The target was the putative gland protein G7E05 from the nematode Heterodera, and the sequence used may be just one domain of it.

Target sequence: MYKFLFFPHFCILIKAISGLHCWNSNMILLSEMPEKGSVTVHQCPSGHQCVTANCWLGVGNYIVQKCVPDQPGARNYCKDFNNICQMGFFGMPIHCSSCKGDLCNEARN

Starting binder, a 76-residue minibinder: NKIKAIKKAIKYFEKLYDAVKQALNDVLNSDDATTPRRRKQRKAMIEMHRGNLAALQNLIDLLKKQLEKEEEKEKQ

Backbone model:
């Protein structure tokens, strides 16, 4: 699977960068209610990638999934998200990472 | 019940907001910054509290939007 994708990978990556799709969410999932949140699909602008972020609030998780600008933008977003989680919400940062595949930004625990 | 859980969470964060607002007001009403270093520290503390209030307000607003959605569902 991986090995035969070298040249199609470059073509696919070029097309994916110009038309990358990310999960999109901005929601609080309360511990008392194990319901899945509302998640949509957004097509990113050129020069963007996906992020998934999770902050534990004590009463639930704050979940963000979205398009963000490419590096250093994605690193800066995660730095800011984790800081707001800890210093703003008095929460515990659980996860924040970026990725460059279609719908690669699943919510993470 | 979803509506009760969301209302409980809103109340929790509103209490945190009020506590931070009280801490901010205490700093604003204090006049104990007598040196340049203490004035810089006081300014940093004010900025920190204002950032916390903005962050907590955003969470409360998001929970209120989620509450509105759940209340709309129950009308149907």
């Amino acid at each position: 699977m991986y090995k035969f994708l070298f040249f199609p990978h470059f073509c696919i990556l070029i097309k994916a960068i110009s038309g990358l799709h990310c999960w999109n969410s901005n929601m609080i999932l309360l511990s008392e209610m194990p319901e899945k949140g509302s998640v949509t699909v957004h097509q990113c602008p050129s020069g963007h990638q996906c992020v998934t972020a999770n902050c534990w609030l004590g009463v639930g998780n704050y979940i963000v999934q979205k398009c963000v600008p490419d590096q250093p933008g994605a690193r800066n977003y995660c730095k800011d998200f984790n800081n707001i989680c800890q210093m703003g919400f008095f929460g515990m940062p659980i996860h924040c990472s970026s990725c460059k595949g279609d719908l690669c930004n699943e919510a993470r625990n | 019940n979803k509506i009760k859980a969301i209302k409980k969470a809103i109340k929790y964060f509103e209490k945190l907001y009020d506590a931070v607002k009280q801490a901010l007001n205490d700093v604003l009403n204090s006049d104990d910054a007598t040196t340049p270093r203490r004035r810089k520290q006081r300014k940093a503390m004010i900025e920190m509290h204002r950032g916390n209030l903005a962050a907590l307000q955003n969470l409360i607003d998001l929970l209120k939007k989620q509450l509105e959605k759940e209340e709309e569902k129950e009308k149907q």

The site was largely hydrophobic. It comprised the target's strand residues Asn26, Met27, Ile28, Leu30 and Tyr62, a loop bearing Glu32, Met33 and Glu35, another running from Leu57 to Val59, and a helical stretch from Met87 to Phe89 followed by Phe90. The binder laid two helices across it. Every structure here was computed, and every change in binding is a prediction rather than a measurement. Each variant was built on, and compared with, the best design up to that point, the incumbent.

## Variant 1

L56M, Q66L and E70V together were predicted to diminish binding greatly. The binder's Gln66 had hydrogen-bonded to the backbone of the target's Ile28, and Glu70 had sat near the like-charged target Glu35. Their replacements rested against target Leu30 and Met33, while Met56 found no steady partner. The pose shifted, and the binder's Lys2 and Lys8 lost their original salt bridges, although Lys2 found another. The new hydrophobic contacts apparently did not pay for that rearrangement.

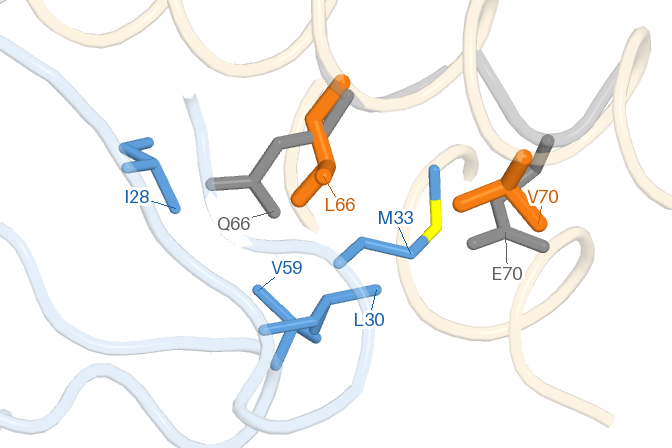
Q66L and E70V near target Ile28, Leu30, Met33 and Val59, with the old binder laid onto the new pose, old side chains gray, new ones orange and target residues blue. Each close-up shows one of several predicted models, with close polar atoms joined by dashes; the text follows the consensus of the predictions, so the two can differ.

## Variant 2

Predicted affinity fell steeply with L59Y and L62Y. Both leucines had lain on the second helix against the target's Tyr62, with Leu59 also meeting target Leu57 and Phe89, and Leu62 covering the Asn26 to Ile28 strand. The variant could not be placed reliably, perhaps because the tyrosines were too bulky together.

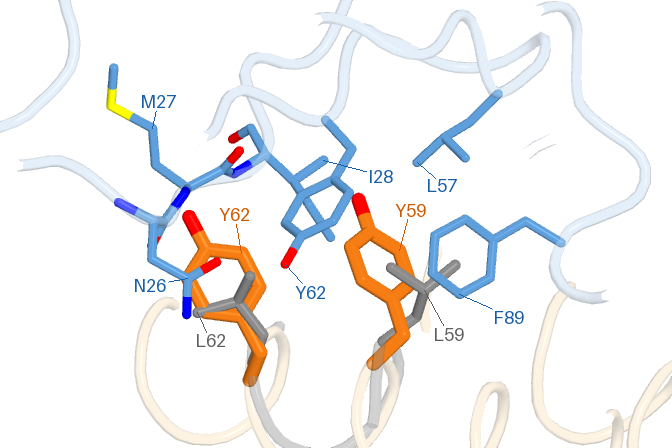
L59Y and L62Y laid onto the earlier pose, with target Asn26, Met27, Ile28, Leu57, Tyr62 and Phe89.

## Variant 3

F13I, N52Q and L62Q were predicted to be helpful, and this became the incumbent. Ile13 only grazed the target's Val59, giving up the fuller contact of Phe13. Gln52 reached further than asparagine had, hydrogen-bonding to the backbone of target Met87 and leaning on Phe90. Gln62 traded leucine's hydrophobic contacts for a hydrogen bond to target Asn26. Polar anchors at either side of the site plausibly helped, though no mutation was isolated.

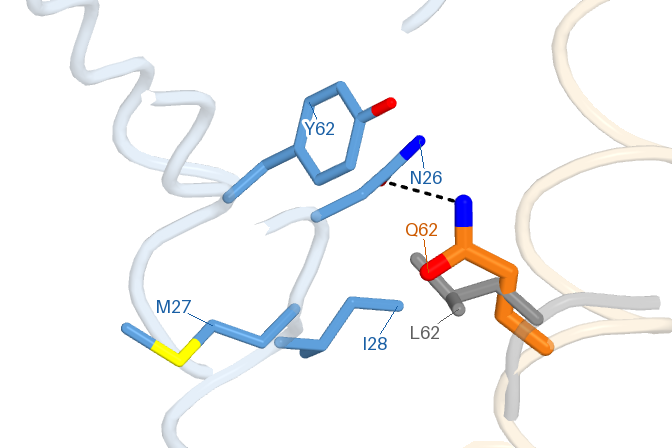
L62Q with target Asn26, Met27, Ile28 and Tyr62.

## Variant 4

Q52K alone was predicted to be very harmful. It removed the amide that had bonded to the target's Met87 backbone, and no trustworthy pose emerged. Lysine can donate hydrogen bonds too, but its charge and extra length may have suited this spot beside target Phe90 poorly.

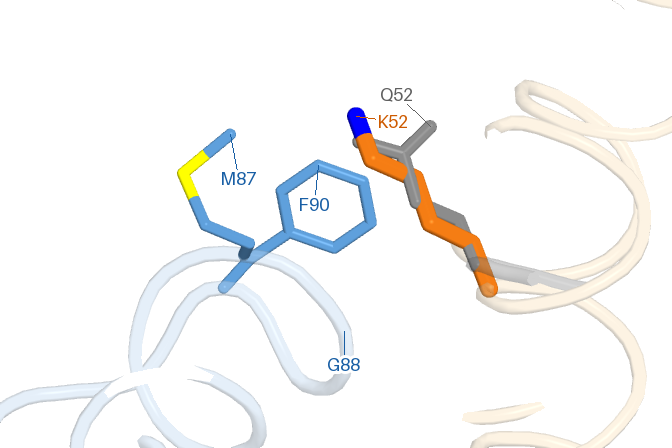
Q52K with target Met87, Gly88 and Phe90.

## Variant 5

Q66M was predicted to boost binding and was carried forward. In the incumbent, Gln66 no longer held its original hydrogen bond and merely brushed target Ile28 and Met33. Methionine made similarly light contact with Ile28 and Leu30, while the binder's Gln62 gained a bond to the backbone of target Asn26. A flexible nonpolar side chain may have suited these hydrophobic neighbours better than an idle amide.

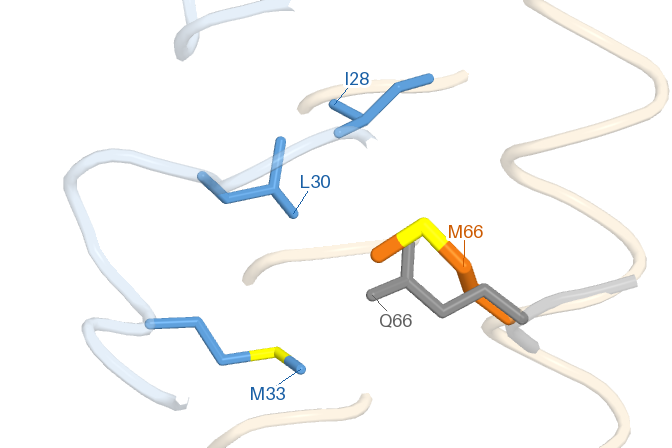
Q66M with target Ile28, Leu30 and Met33.

## Variant 6

With Q52H, predicted affinity dropped sharply. Histidine kept the hydrogen bond to the target's Met87 backbone and the contact with Phe90, and even lay against Met87 itself. The binder's Gln62 did lose its backbone bond to target Asn26, but the contacts hardly explained so large a fall.

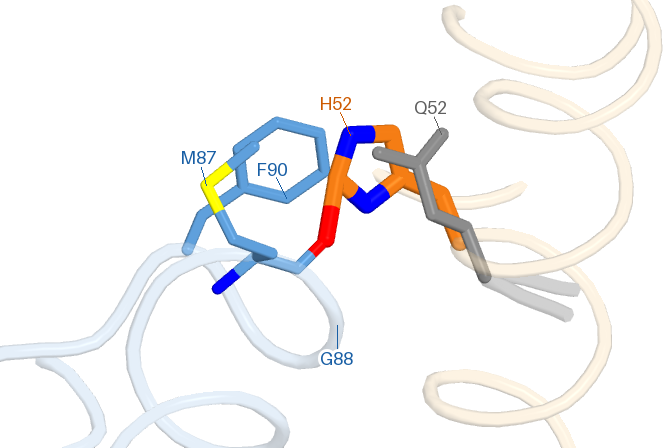
Q52H with target Met87, Gly88 and Phe90.

## Variant 7

The pair A5F and L59I was predicted to diminish binding severely. Ala5 had just skimmed target Leu30 and Glu32, whereas Leu59 had sat firmly against target Leu57 and Phe89. No dependable pose remained. Either the large ring or the β-branched isoleucine could have spoiled the fit.

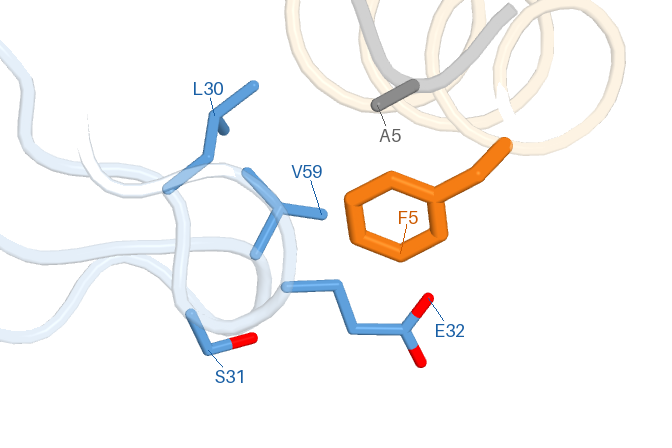
A5F with target Leu30, Ser31, Glu32 and Val59.

## Variant 8

Q52Y with Q62N was predicted to be harmful. The binder adopted a different pose, with Tyr52 among target Ile28, Leu57, Tyr62 and Phe89, and Asn62 hydrogen-bonded to target Glu35. The original bonds to Met87 and Asn26 were gone, suggesting that the glutamines had helped set the binder's register.

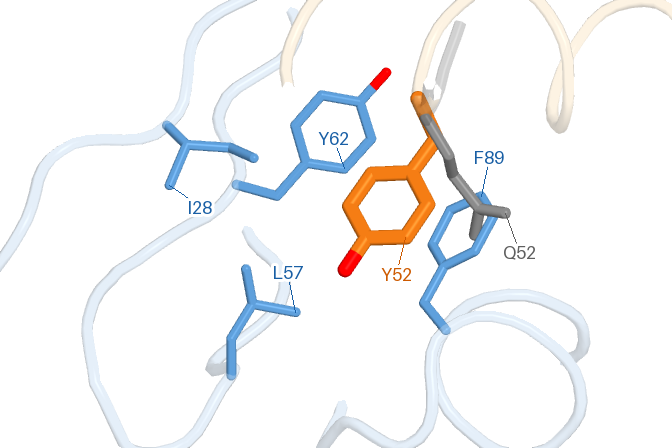
Q52Y with target Ile28, Leu57, Tyr62 and Phe89, the old binder laid onto the new pose.

## Variant 9

V27A was predicted to be harmless, with no real gain either, and the incumbent stayed. Neither valine nor alanine at this first-helix position made lasting contact with the target.

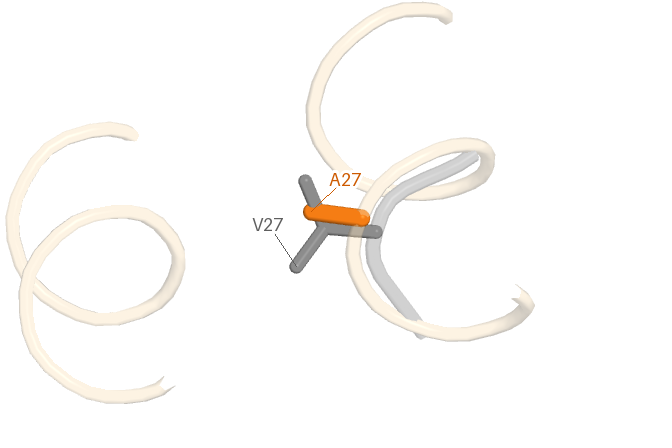
V27A, with no target residue near enough to be drawn.

## Variant 10

Predicted affinity fell when I6L, L16G and Q52E were combined. Leu6 kept isoleucine's contacts with target Leu30 and Met33, and Gly16, like the leucine before it, scarcely reached the target. In a shifted pose, Glu52 lost the Met87 bond and lay near the target's Asp80, while the binder's Lys8 lost its salt bridge. Charge repulsion and a helix loosened by glycine were both possible causes.

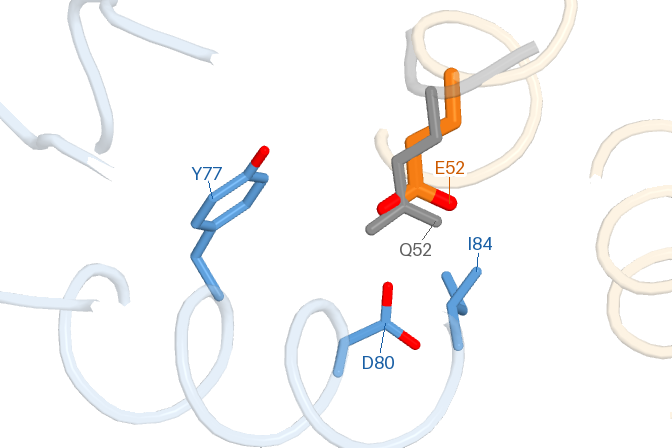
Q52E with target Tyr77, Asp80 and Ile84, the old binder laid onto the new pose.

## Variant 11

A9G and L59F were predicted to be strongly harmful. Ala9 had nestled against target Leu30 and Val59, and Leu59 against target Leu57 and Phe89. Glycine removed a methyl group and phenylalanine added bulk, leaving no credible pose. Every replacement of Leu59 had now ended this way, although always alongside another mutation.

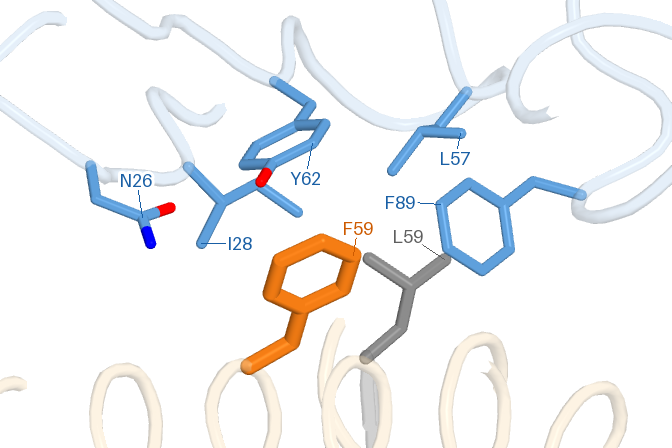
L59F with target Asn26, Ile28, Leu57, Tyr62 and Phe89.

## Variant 12

On its own, K2I made predicted affinity plunge. Lys2 had rested on the target's Met33 and formed a salt bridge with Glu35. Isoleucine cannot supply that charge pair, and the binder's placement became uncertain, so the lysine probably helped secure the start of the first helix.

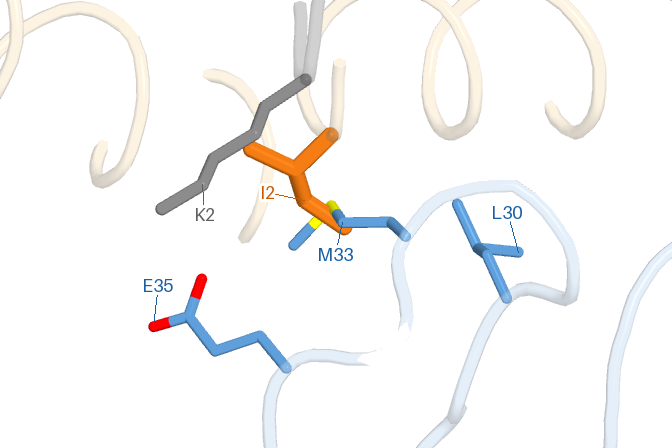
K2I laid onto the earlier pose, with target Leu30, Met33 and Glu35.

## Variant 13

Q52E, L56F and Q62M were predicted to diminish binding substantially. Glu52 still touched target Phe90, but a carboxylate cannot donate a hydrogen bond to the Met87 backbone. Phe56 added contact with target Phe89, and Met62 covered the Asn26 to Ile28 strand and target Tyr62 without bonding to Asn26. Broader hydrophobic contact seemed a poor exchange for the polar anchors.

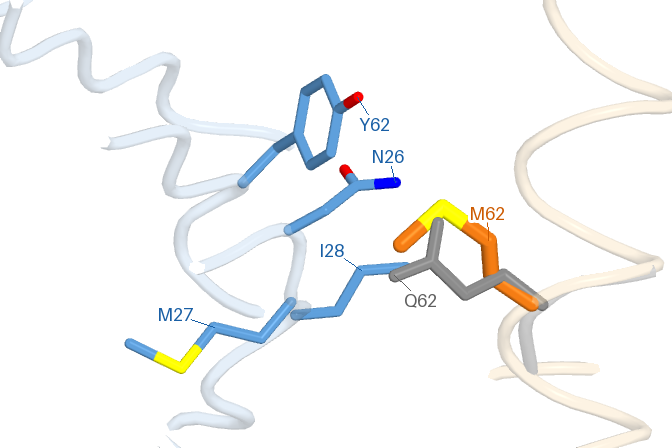
Q62M with target Asn26, Met27, Ile28 and Tyr62.

## Variant 14

Predicted affinity rose with A5V and L16K, giving a new incumbent. Val5 filled out alanine's marginal contact, meeting target Leu30, Glu32 and Met33. Where Leu16 had only brushed target Phe89, Lys16 lay along Phe90 and hydrogen-bonded to the backbones of target Leu57, Phe89 and Phe90. Lysine's long stem and terminal amine suit a hydrophobic patch edged with carbonyls, but either mutation could have driven the gain.

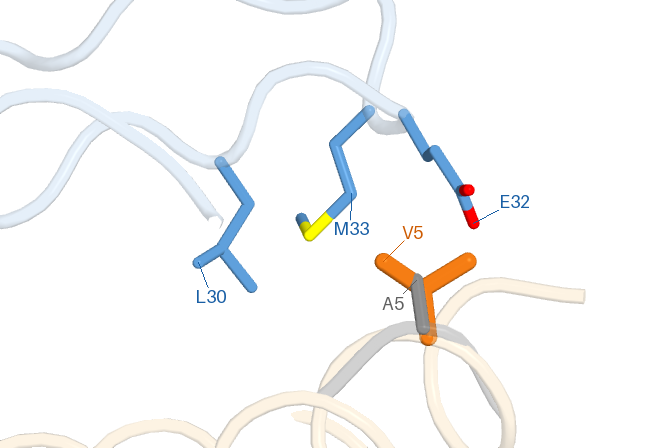
A5V with target Leu30, Glu32 and Met33.

## Variant 15

L56H and M66Q were predicted to be harmful. His56 kept leucine's contacts with target Phe89 and Phe90 and bonded to the Gly88 backbone, while Gln66 exchanged contact with target Leu30 for a bond to the Ile28 backbone. However, the binder's Lys16 and Gln62 lost their backbone bonds to target Phe90 and Asn26, respectively. The new hydrogen bonds may have come at the expense of better ones.

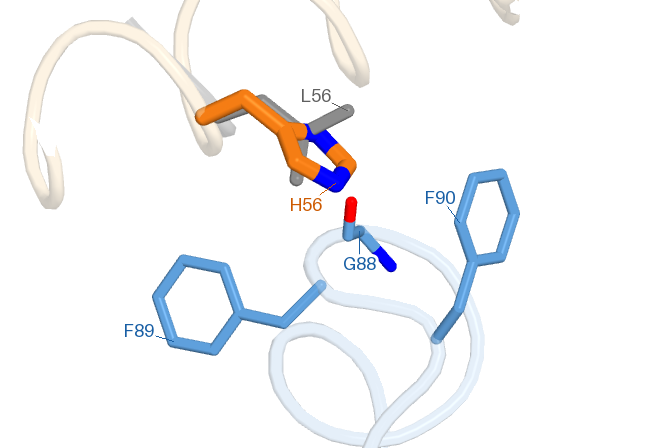
L56H with target Gly88, Phe89 and Phe90.

## Variant 16

A55S left predicted affinity essentially unchanged and was not kept. Serine sat against target Gly88 and Phe89 just as alanine had, so the position seemed to tolerate a small hydroxyl without profiting from it.

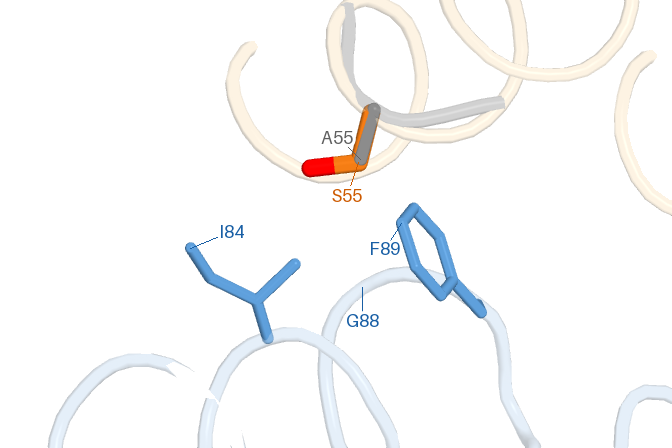
A55S with target Ile84, Gly88 and Phe89.

## Variant 17

Together, K2R, V5M and M66I were predicted to diminish binding. Arg2 stayed on target Met33 but, despite its charge, made no salt bridge to Glu35. Met5 and Ile66 both lost contact with target Leu30. The binder's Lys8 salt bridge and Gln62 backbone bond also disappeared, suggesting that the fit depended on side-chain shape as well as chemical class.

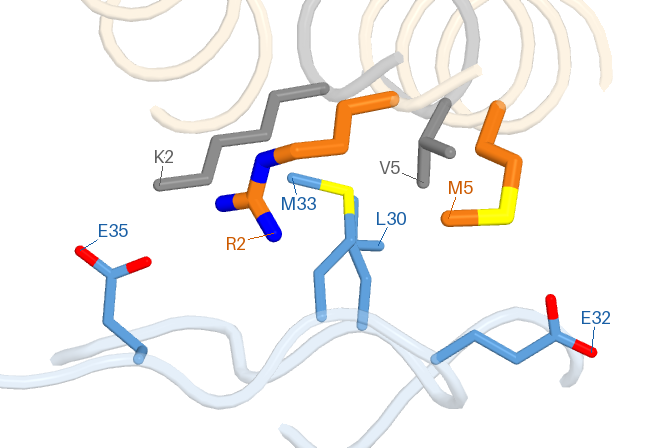
V5M and K2R with target Leu30, Glu32, Met33 and Glu35.

## Variant 18

E70R was predicted to be harmless but no more, and the incumbent stood. It removed the like-charge pairing with the target's Glu35, yet arginine only grazed that residue. The binder's Val5 and Leu63 lost contact with target Met33 and Leu30, respectively, which may have offset any electrostatic benefit.

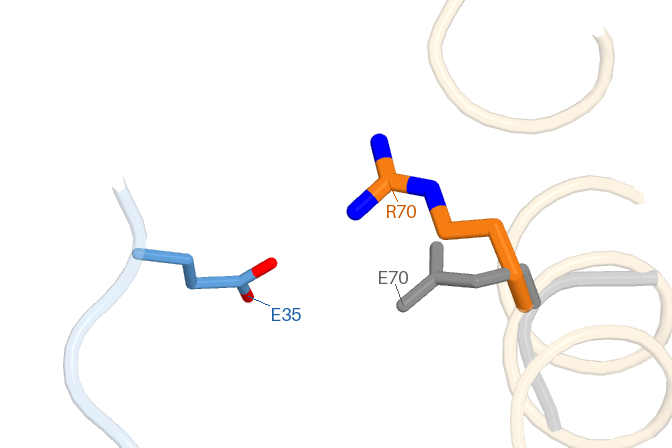
E70R with target Glu35.

## The final design

The best design was variant 14, carrying A5V, F13I, L16K, N52Q, L62Q and Q66M. Its predicted binding was far better than that of the start, and its interface was modelled with confidence.

Final sequence: NKIKVIKKAIKYIEKKYDAVKQALNDVLNSDDATTPRRRKQRKAMIEMHRGQLAALQNLIDQLKKMLEKEEEKEKQ

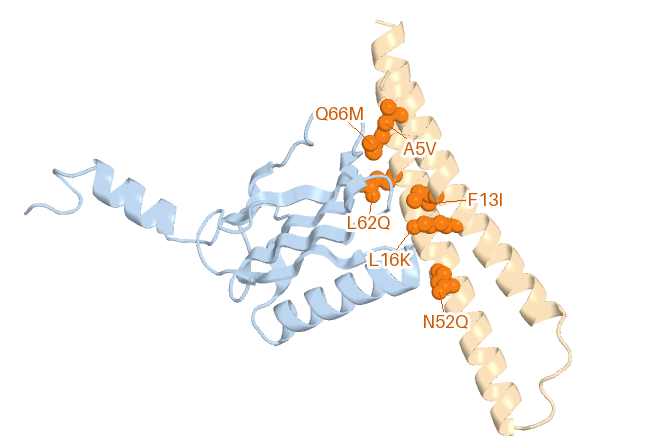
The whole final complex, with the target pale blue, the binder pale orange and side chains that differ from the start as orange spheres.

## What this target wants

The predictions favored a closely fitted hydrophobic centre. On the binder, that meant Val5, Ile6, Ala9, Leu63 and Met66 around the target's Leu30, and Ala55, Leu56 and Leu59 around its Phe89, with Tyr12 against target Val59 and Val20 against Phe90. Binder position 55 also accepted serine, and positions 27 and 70 were indifferent to the single mutations tried.

Around that centre, they favored precisely placed polar groups: lysines at binder positions 2 and 8 for the target's Glu35 and Glu32, Lys16 for the backbone around Phe90, Gln52 for the Met87 backbone and Gln62 for Asn26. Single mutations gave the clearest support for Lys2, Gln52 and Met66.

The predictions went against replacing either glutamine or removing the charge at position 2. With less certainty, since these mutations came in groups, they also disfavored altering Leu59, putting aromatics at position 5 or 56, and introducing glycine into the first helix. Extra contacts were generally a poor bargain when they displaced the existing polar anchors.